# Shaping a minibinder against a DUF1488 protein

Our target was a DUF1488 family protein from Pararobbsia. Its site combined helical surface with neighbouring loops, and we approached it with a 68-residue minibinder that presented two helices.

Target sequence: MNITLSTEPTLSGDGQFLEFVADVDGREVRCALARKALEMWFWVPPEAEQQRLTRAYLDGRKRIAVALERRIVKQHVEPVVLKSEHFSG

Starting binder: SEEIRRRVERLKVNLQRAFWSLLEEVKRRAGGAISDEELEEMFKDSYQQAMFGLERIERRLLAAAEQQ

The two are predicted to dock like this:
């Protein structure tokens, strides 16, 4: 499975998700990454602004892609949501 | 096993908060001798190792629970 993550994520209106698009085997998939997952697993301070969240997302794209690959098998409805629990173990 | 995951999740949140709280104290005591960015980078590896440790503990607890 070939997954490429977009470089221009956007913060959701409620500020609780970083929204992005993934190319999954040539298909565009709308995705959302929980702020709390970035805070817990990607060394982001609490209540960080969008710029810091974006930097953490970009630096962690490999780890995010691995989590997304596992999640896509289980969730077929967009947006595909990645939460803190999806980066455990 | 839902209880185990919930309790370990609470520990991870506490660890995160403790690390950032400690980092803020270190920034204050350093008084600018080391930049905030450099101090954050120095703490990052330690934080990630601690989270790895909690994740390993969780796996052991879940495995033990499955033997019941």
């Amino acid at each position: 499975m070939n997954i490429t993550l977009s470089t221009e994520p956007t913060l959701s209106g409620d500020g609780q998700f970083l929204e992005f698009v993934a190319d999954v085997d040539g298909r565009e998939v709308r995705c959302a990454l929980a702020r709390k997952a970035l805070e817990m697993w990607f060394w982001v301070p609490p209540e960080a602004e969008q710029q810091r969240l974006t930097r953490a997302y970009l630096d962690g794209r490999k780890r995010i892609a691995v989590a997304l690959e596992r999640r896509i098998v289980k969730q077929h409805v967009e947006p595909v949501v990645l939460k803190s629990e999806h980066f455990s173990g | 096993s839902e209880e185990i995951r919930r309790r370990v999740e609470r520990l991870k949140v506490n660890l995160q908060r403790a690390f950032w709280s400690l980092l803020e104290e270190v920034k204050r005591r350093a008084g600018g001798a080391i930049s905030d960015e450099e101090l954050e980078e120095m703490f990052k590896d330690s934080y990630q190792q601690a989270m790895f440790g909690l994740e390993r503990i969780e796996r052991r607890l879940l495995a033990a629970a499955e033997q019941q």

Nothing was measured at the bench: every structure and every change in binding was computed. Each mutant was built on the best design so far, and all mutations were in the binder.

## 1. Met51→Val

We began with Met51→Val in the second helix, where methionine lay against target Met40 and Trp41. Put simply, the mutant was predicted to stick about as tightly as before, so methionine stayed. The shorter valine reached only Trp41, while small contact changes elsewhere may have evened the balance.

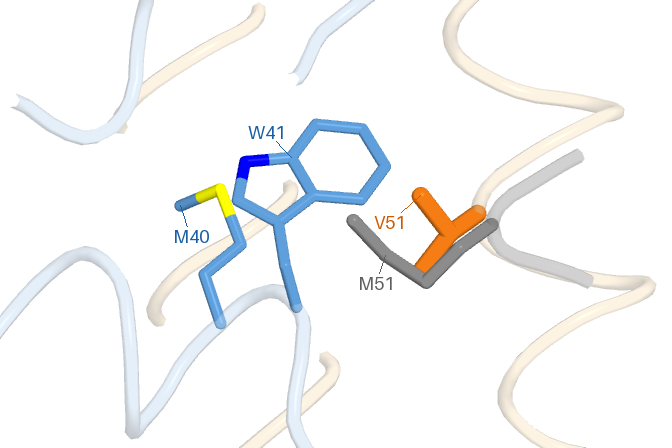
Met51→Val, with the old side chain gray, the new one orange, and target Met40 and Trp41 blue. Dashes in these pictures mark polar contacts in a single prediction; a bond that most other predictions lack is treated as absent in the text.

## 2. Glu9→Asp + Glu40→Tyr

Glu9, in the first helix, grazed target Met40. Glu40, in the second, made a backbone hydrogen bond to target Trp43 and a salt bridge with target Arg52. The predicted effect of Glu9→Asp + Glu40→Tyr on binding was a large reduction. No reliable pose emerged; losing the charge pair may have mattered, but neither mutation was tested alone.

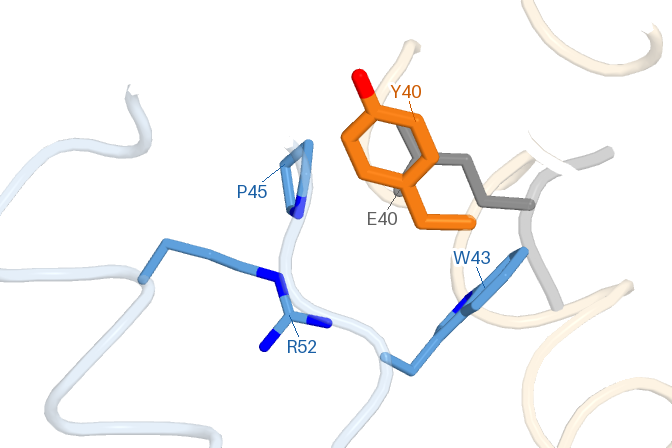
Glu40→Tyr beside target Trp43, Pro45 and Arg52.

## 3. Glu9→Phe

Glu9→Phe put an aromatic ring where glutamate had skimmed target Met40. Against the best design so far, predicted binding was a tie, and glutamate remained. The ring did settle on Met40, apparently with little net benefit in this setting.

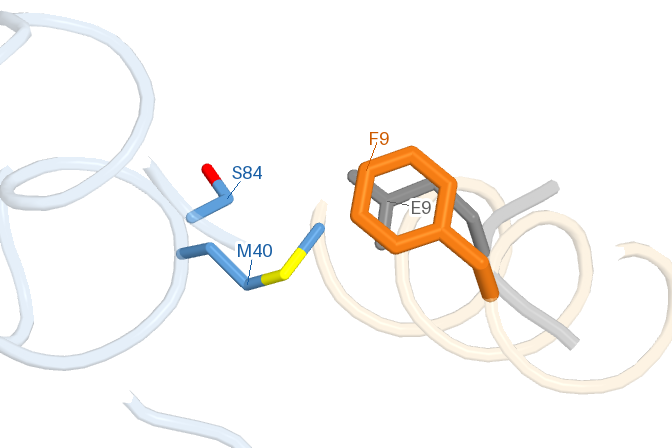
Glu9→Phe near target Met40 and Ser84.

## 4. Lys44→Val + Glu58→Ser

In the second helix, Lys44 rested on target Trp43 and Glu58 brushed target Ser88. Lys44→Val + Glu58→Ser was predicted to make the binder stick far less tightly. Its placement became uncertain. Valine is short and a poor helix former, which may have contributed, though the serine could share the blame.

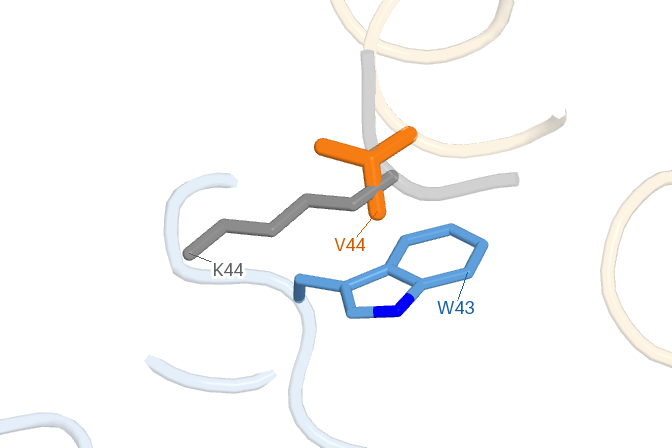
Lys44→Val beside target Trp43.

## 5. Gln16→Asn

Gln16→Asn shortened a first-helix residue that touched target Glu39 and hydrogen-bonded to its backbone. The computed effect on binding was an improvement, and we carried it forward. Asparagine bonded to the backbones of both target Glu39 and Val44. That bridge plausibly outweighed the loss of binder Leu23's packing and binder Glu40's salt bridge.

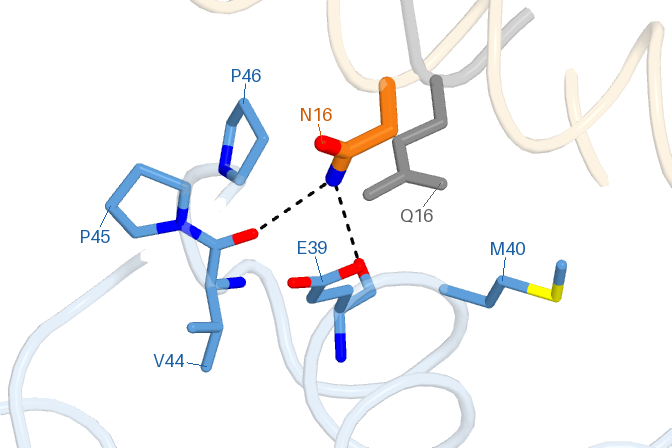
Gln16→Asn among target Glu39, Met40, Val44, Pro45 and Pro46.

## 6. Lys44→Tyr

Lys44→Tyr replaced the lysine lying against target Trp43. In predicted binding, the advantage went to the best design so far. Tyrosine touched the same tryptophan, so the contacts alone did not explain the decline.

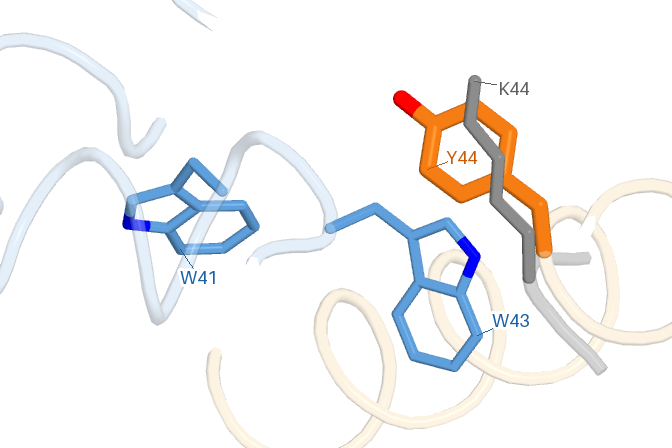
Lys44→Tyr near target Trp41 and Trp43.

## 7. Glu40→Gly + Phe43→Gln

Binder Glu40 now only skirted target Trp43, while binder Phe43 pressed against it. Put simply, Glu40→Gly + Phe43→Gln made the modelled grip much weaker. There was no dependable pose to inspect. Glycine may have loosened the helix, and glutamine may have removed a hydrophobic wall beside the tryptophan.

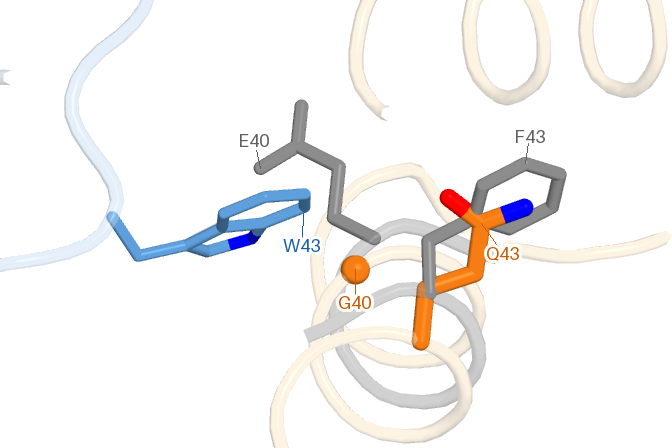
Glu40→Gly + Phe43→Gln around target Trp43.

## 8. Trp20→Glu + Glu55→Asp

Trp20, in the first helix, covered the target loop from Trp43 through Pro46. Glu55, in the second, touched target Trp41 and Ser88 and hydrogen-bonded to Ser88 and the Gly89 backbone. The effect of Trp20→Glu + Glu55→Asp was a steep fall in predicted binding, with no trustworthy placement. Putting charge against a nonpolar loop and shortening a hydrogen-bonding side chain could each have hurt.

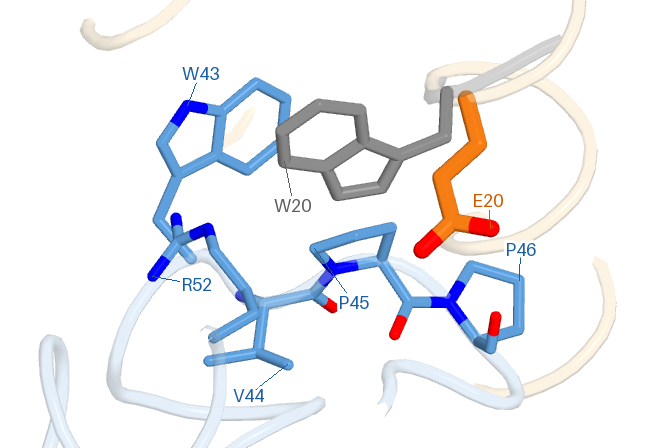
Trp20→Glu, with the mutant laid onto the earlier pose, beside target Trp43 through Pro46 and Arg52.

## 9. Glu9→Phe

Glu9→Phe came up again, now alongside Asn16, with the glutamate just reaching target Lys36 and Met40. Against the best design so far, the predicted binding advantage went to the mutant, and we kept it. Phenylalanine lay against both residues, probably burying more nonpolar surface. Notice that the same mutation had earlier been neutral: its value depended on the rest of the binder.

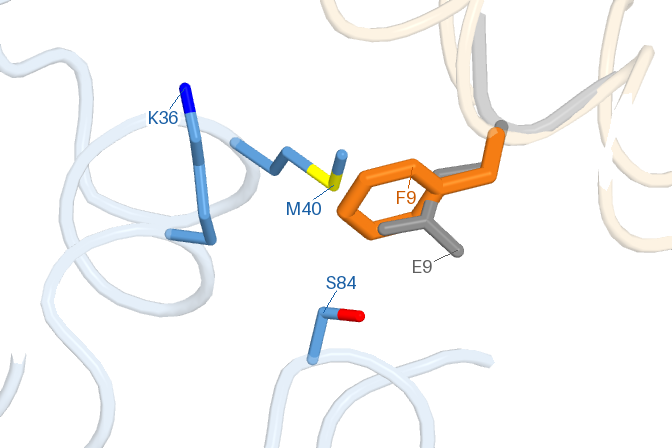
Glu9→Phe near target Lys36, Met40 and Ser84.

## 10. Phe52→Arg

Phe52→Arg replaced a second-helix ring that leaned on target Trp41. The mutant was expected to hold on much as before, so phenylalanine stayed. Arginine found no lasting partner on the target, and some hydrogen bonds shifted elsewhere, suggesting that the ring's contact was dispensable.

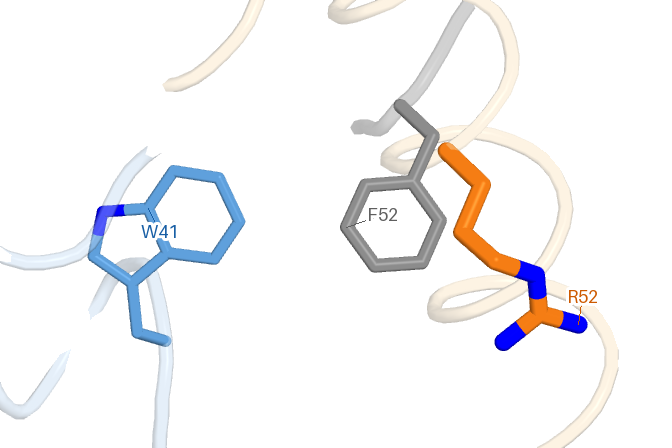
Phe52→Arg beside target Trp41.

## 11. Trp20→Met + Tyr47→Asn

Trp20 spanned the target's Trp43 loop. Tyr47, in the second helix, met target Met40 and Trp43 and hydrogen-bonded to the target backbone at Glu39 and Met40. The modelled effect of Trp20→Met + Tyr47→Asn on binding was a large reduction. The pose was unresolved, perhaps because smaller side chains could not fill the space of two aromatics.

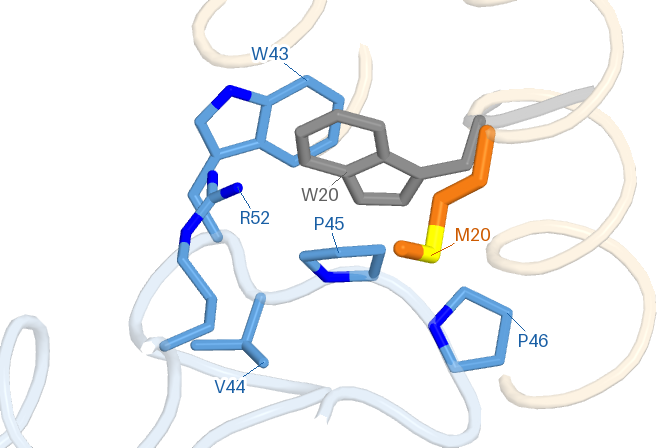
Trp20→Met, with the mutant laid onto the earlier pose, beside target Trp43 through Pro46 and Arg52.

## 12. Met51→Pro

Met51→Pro revisited the methionine over target Met40 and Trp41. Predicted binding favored the best design so far by a wide margin, and the mutant could not be placed reliably. Since valine had been tolerated, the likely trouble was proline disrupting the helix backbone.

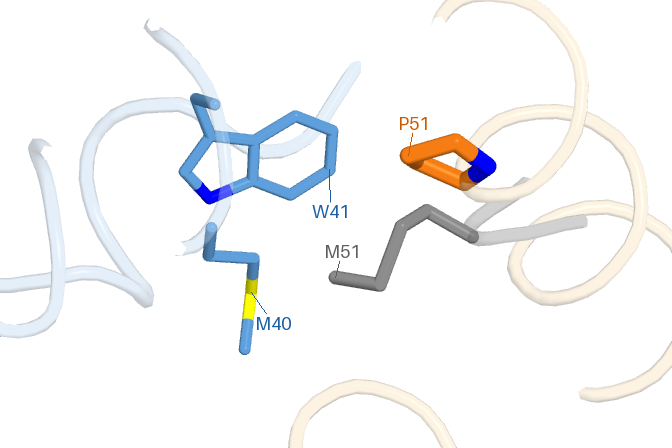
Met51→Pro beside target Met40 and Trp41.

## 13. Phe9→Trp

Phe9→Trp enlarged the ring resting on target Lys36 and Met40. Put simply, the binder was predicted to stick far less tightly. Tryptophan kept Met40 but exchanged Lys36 for target Ser84. Binder Asn16 and Tyr47 each lost a bond to the target backbone, and binder Lys12 left Met40, as though the bulk had shifted the interface.

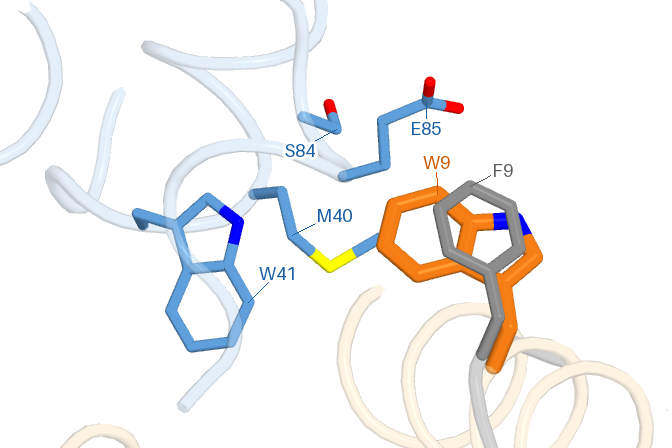
Phe9→Trp, with the old binder laid onto the new pose, near target Met40, Trp41, Ser84 and Glu85.

## 14. Lys44→Met

Lys44→Met put an uncharged chain of similar shape where lysine flanked target Trp43. The effect on computed binding was a sharp reduction. Methionine still touched Trp43, leaving the loss unexplained by contacts, although every replacement tried here had removed a positive charge.

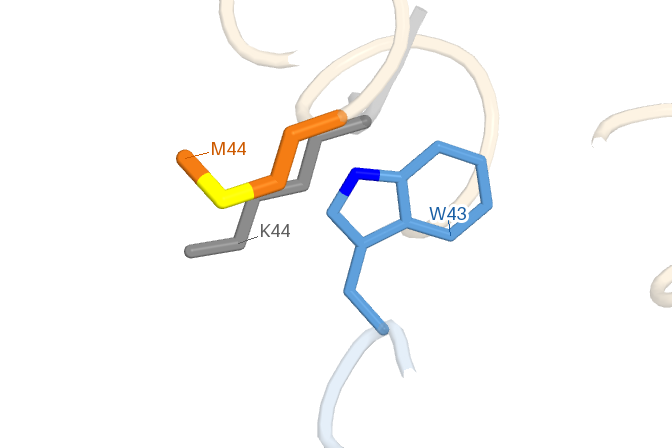
Lys44→Met beside target Trp43.

## 15. Phe9→Leu

Phe9→Leu traded the ring on target Lys36 and Met40 for a smaller, branched chain. In predicted binding, the best design so far held a large advantage. Leucine reached only Met40, binder Asn16 and Tyr47 lost the same bonds as with tryptophan, and binder Phe52 left target Trp41. Phenylalanine's particular shape seemed to matter beyond hydrophobicity.

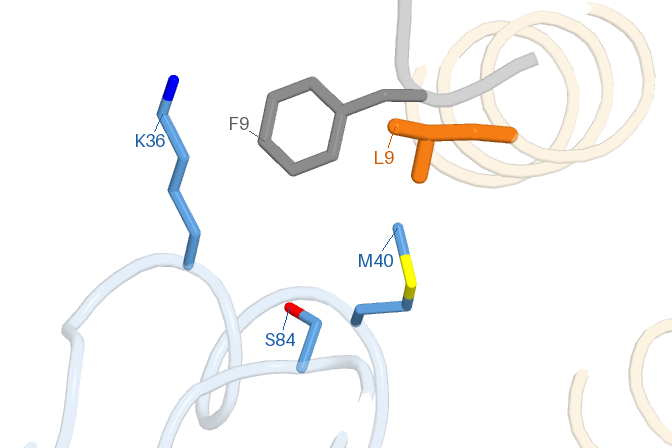
Phe9→Leu near target Lys36, Met40 and Ser84.

## 16. Asn16→His + Leu23→Val

In the first helix, Asn16 bridged the backbones of target Glu39 and Val44, while Leu23 scarcely met target Trp43. Asn16→His + Leu23→Val was predicted to make the binder stick more tightly, and we kept both. Histidine preserved the bridge and added packing against target Glu39 and Pro46, while valine nestled against Trp43. Either gain could have offset the contacts lost elsewhere, including binder Phe9's with target Lys36.

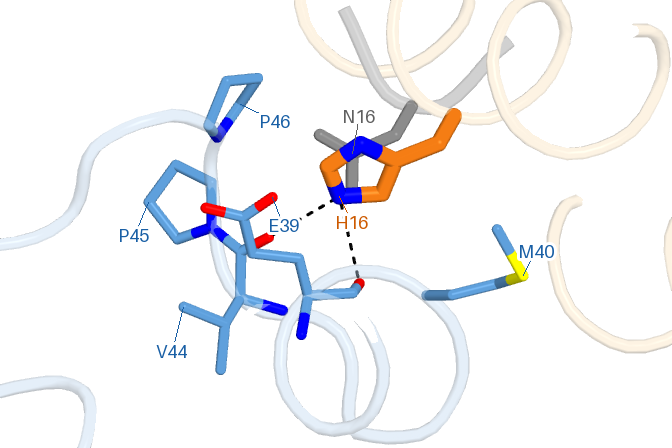
Asn16→His among target Glu39, Met40, Val44, Pro45 and Pro46.

## 17. Tyr47→Glu

Tyr47→Glu replaced the ring that touched target Met40 and Trp43 and bonded to the Met40 backbone. The predicted effect on binding was a severe reduction, and no convincing pose remained. Glutamate offered neither an aromatic face nor a hydroxyl donor, and its charge probably suited this nonpolar patch poorly.

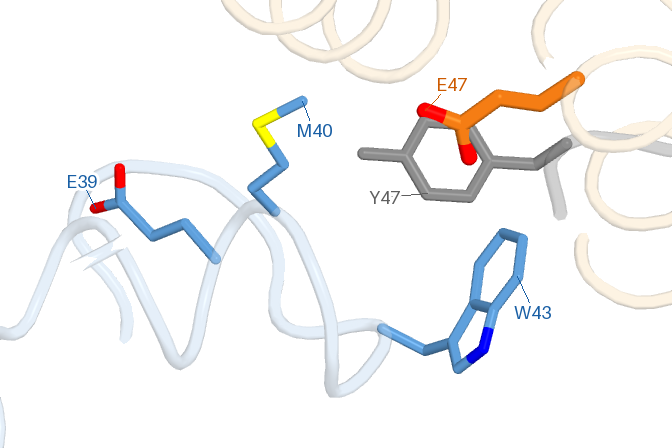
Tyr47→Glu near target Glu39, Met40 and Trp43.

## What the predictions favored

The best design overall was mutant 16, carrying Glu9→Phe + Gln16→His + Leu23→Val. Its interface was confidently modelled, and its predicted binding was far better than the starting binder's.

Final binder: SEEIRRRVFRLKVNLHRAFWSLVEEVKRRAGGAISDEELEEMFKDSYQQAMFGLERIERRLLAAAEQQ

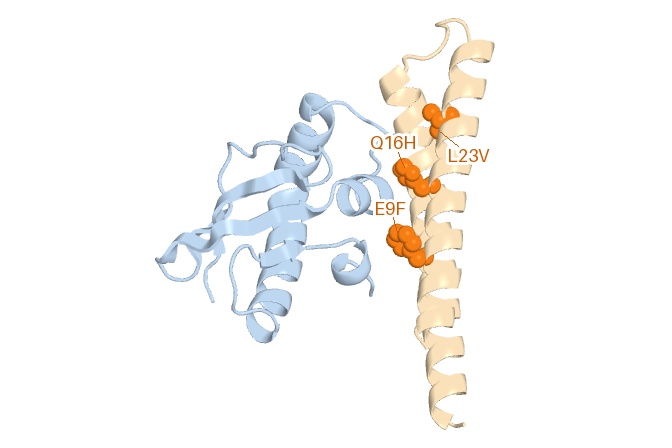
The final complex, with the target pale blue, the binder pale orange, and side chains that differ from the start as orange spheres.

So what did this target want? The predictions favored enclosing target Trp43 with binder Phe19, Trp20, Val23, Phe43, Lys44 and Tyr47, with Trp20 extending along the proline-bearing loop. Target Met40 was covered by binder Phe9, Lys12, Tyr47 and Met51. Single mutations made the clearest case for phenylalanine at 9, lysine at 44 and tyrosine at 47; Trp20 and Phe43 were changed only in double mutants.

Around that core, the predictions favored asparagine or histidine at binder position 16, bridging the backbones of target Glu39 and Val44. The best design also retained Glu40, paired with target Arg52, and Glu55, bonded to target Ser88 and Gly89. Valine at 51 and arginine at 52 were tolerated. The changes to avoid, on these predictions, were proline within the second helix, a larger or smaller hydrophobe in place of Phe9, replacement of Lys44, and smaller or charged side chains in place of the aromatics surrounding target Trp43.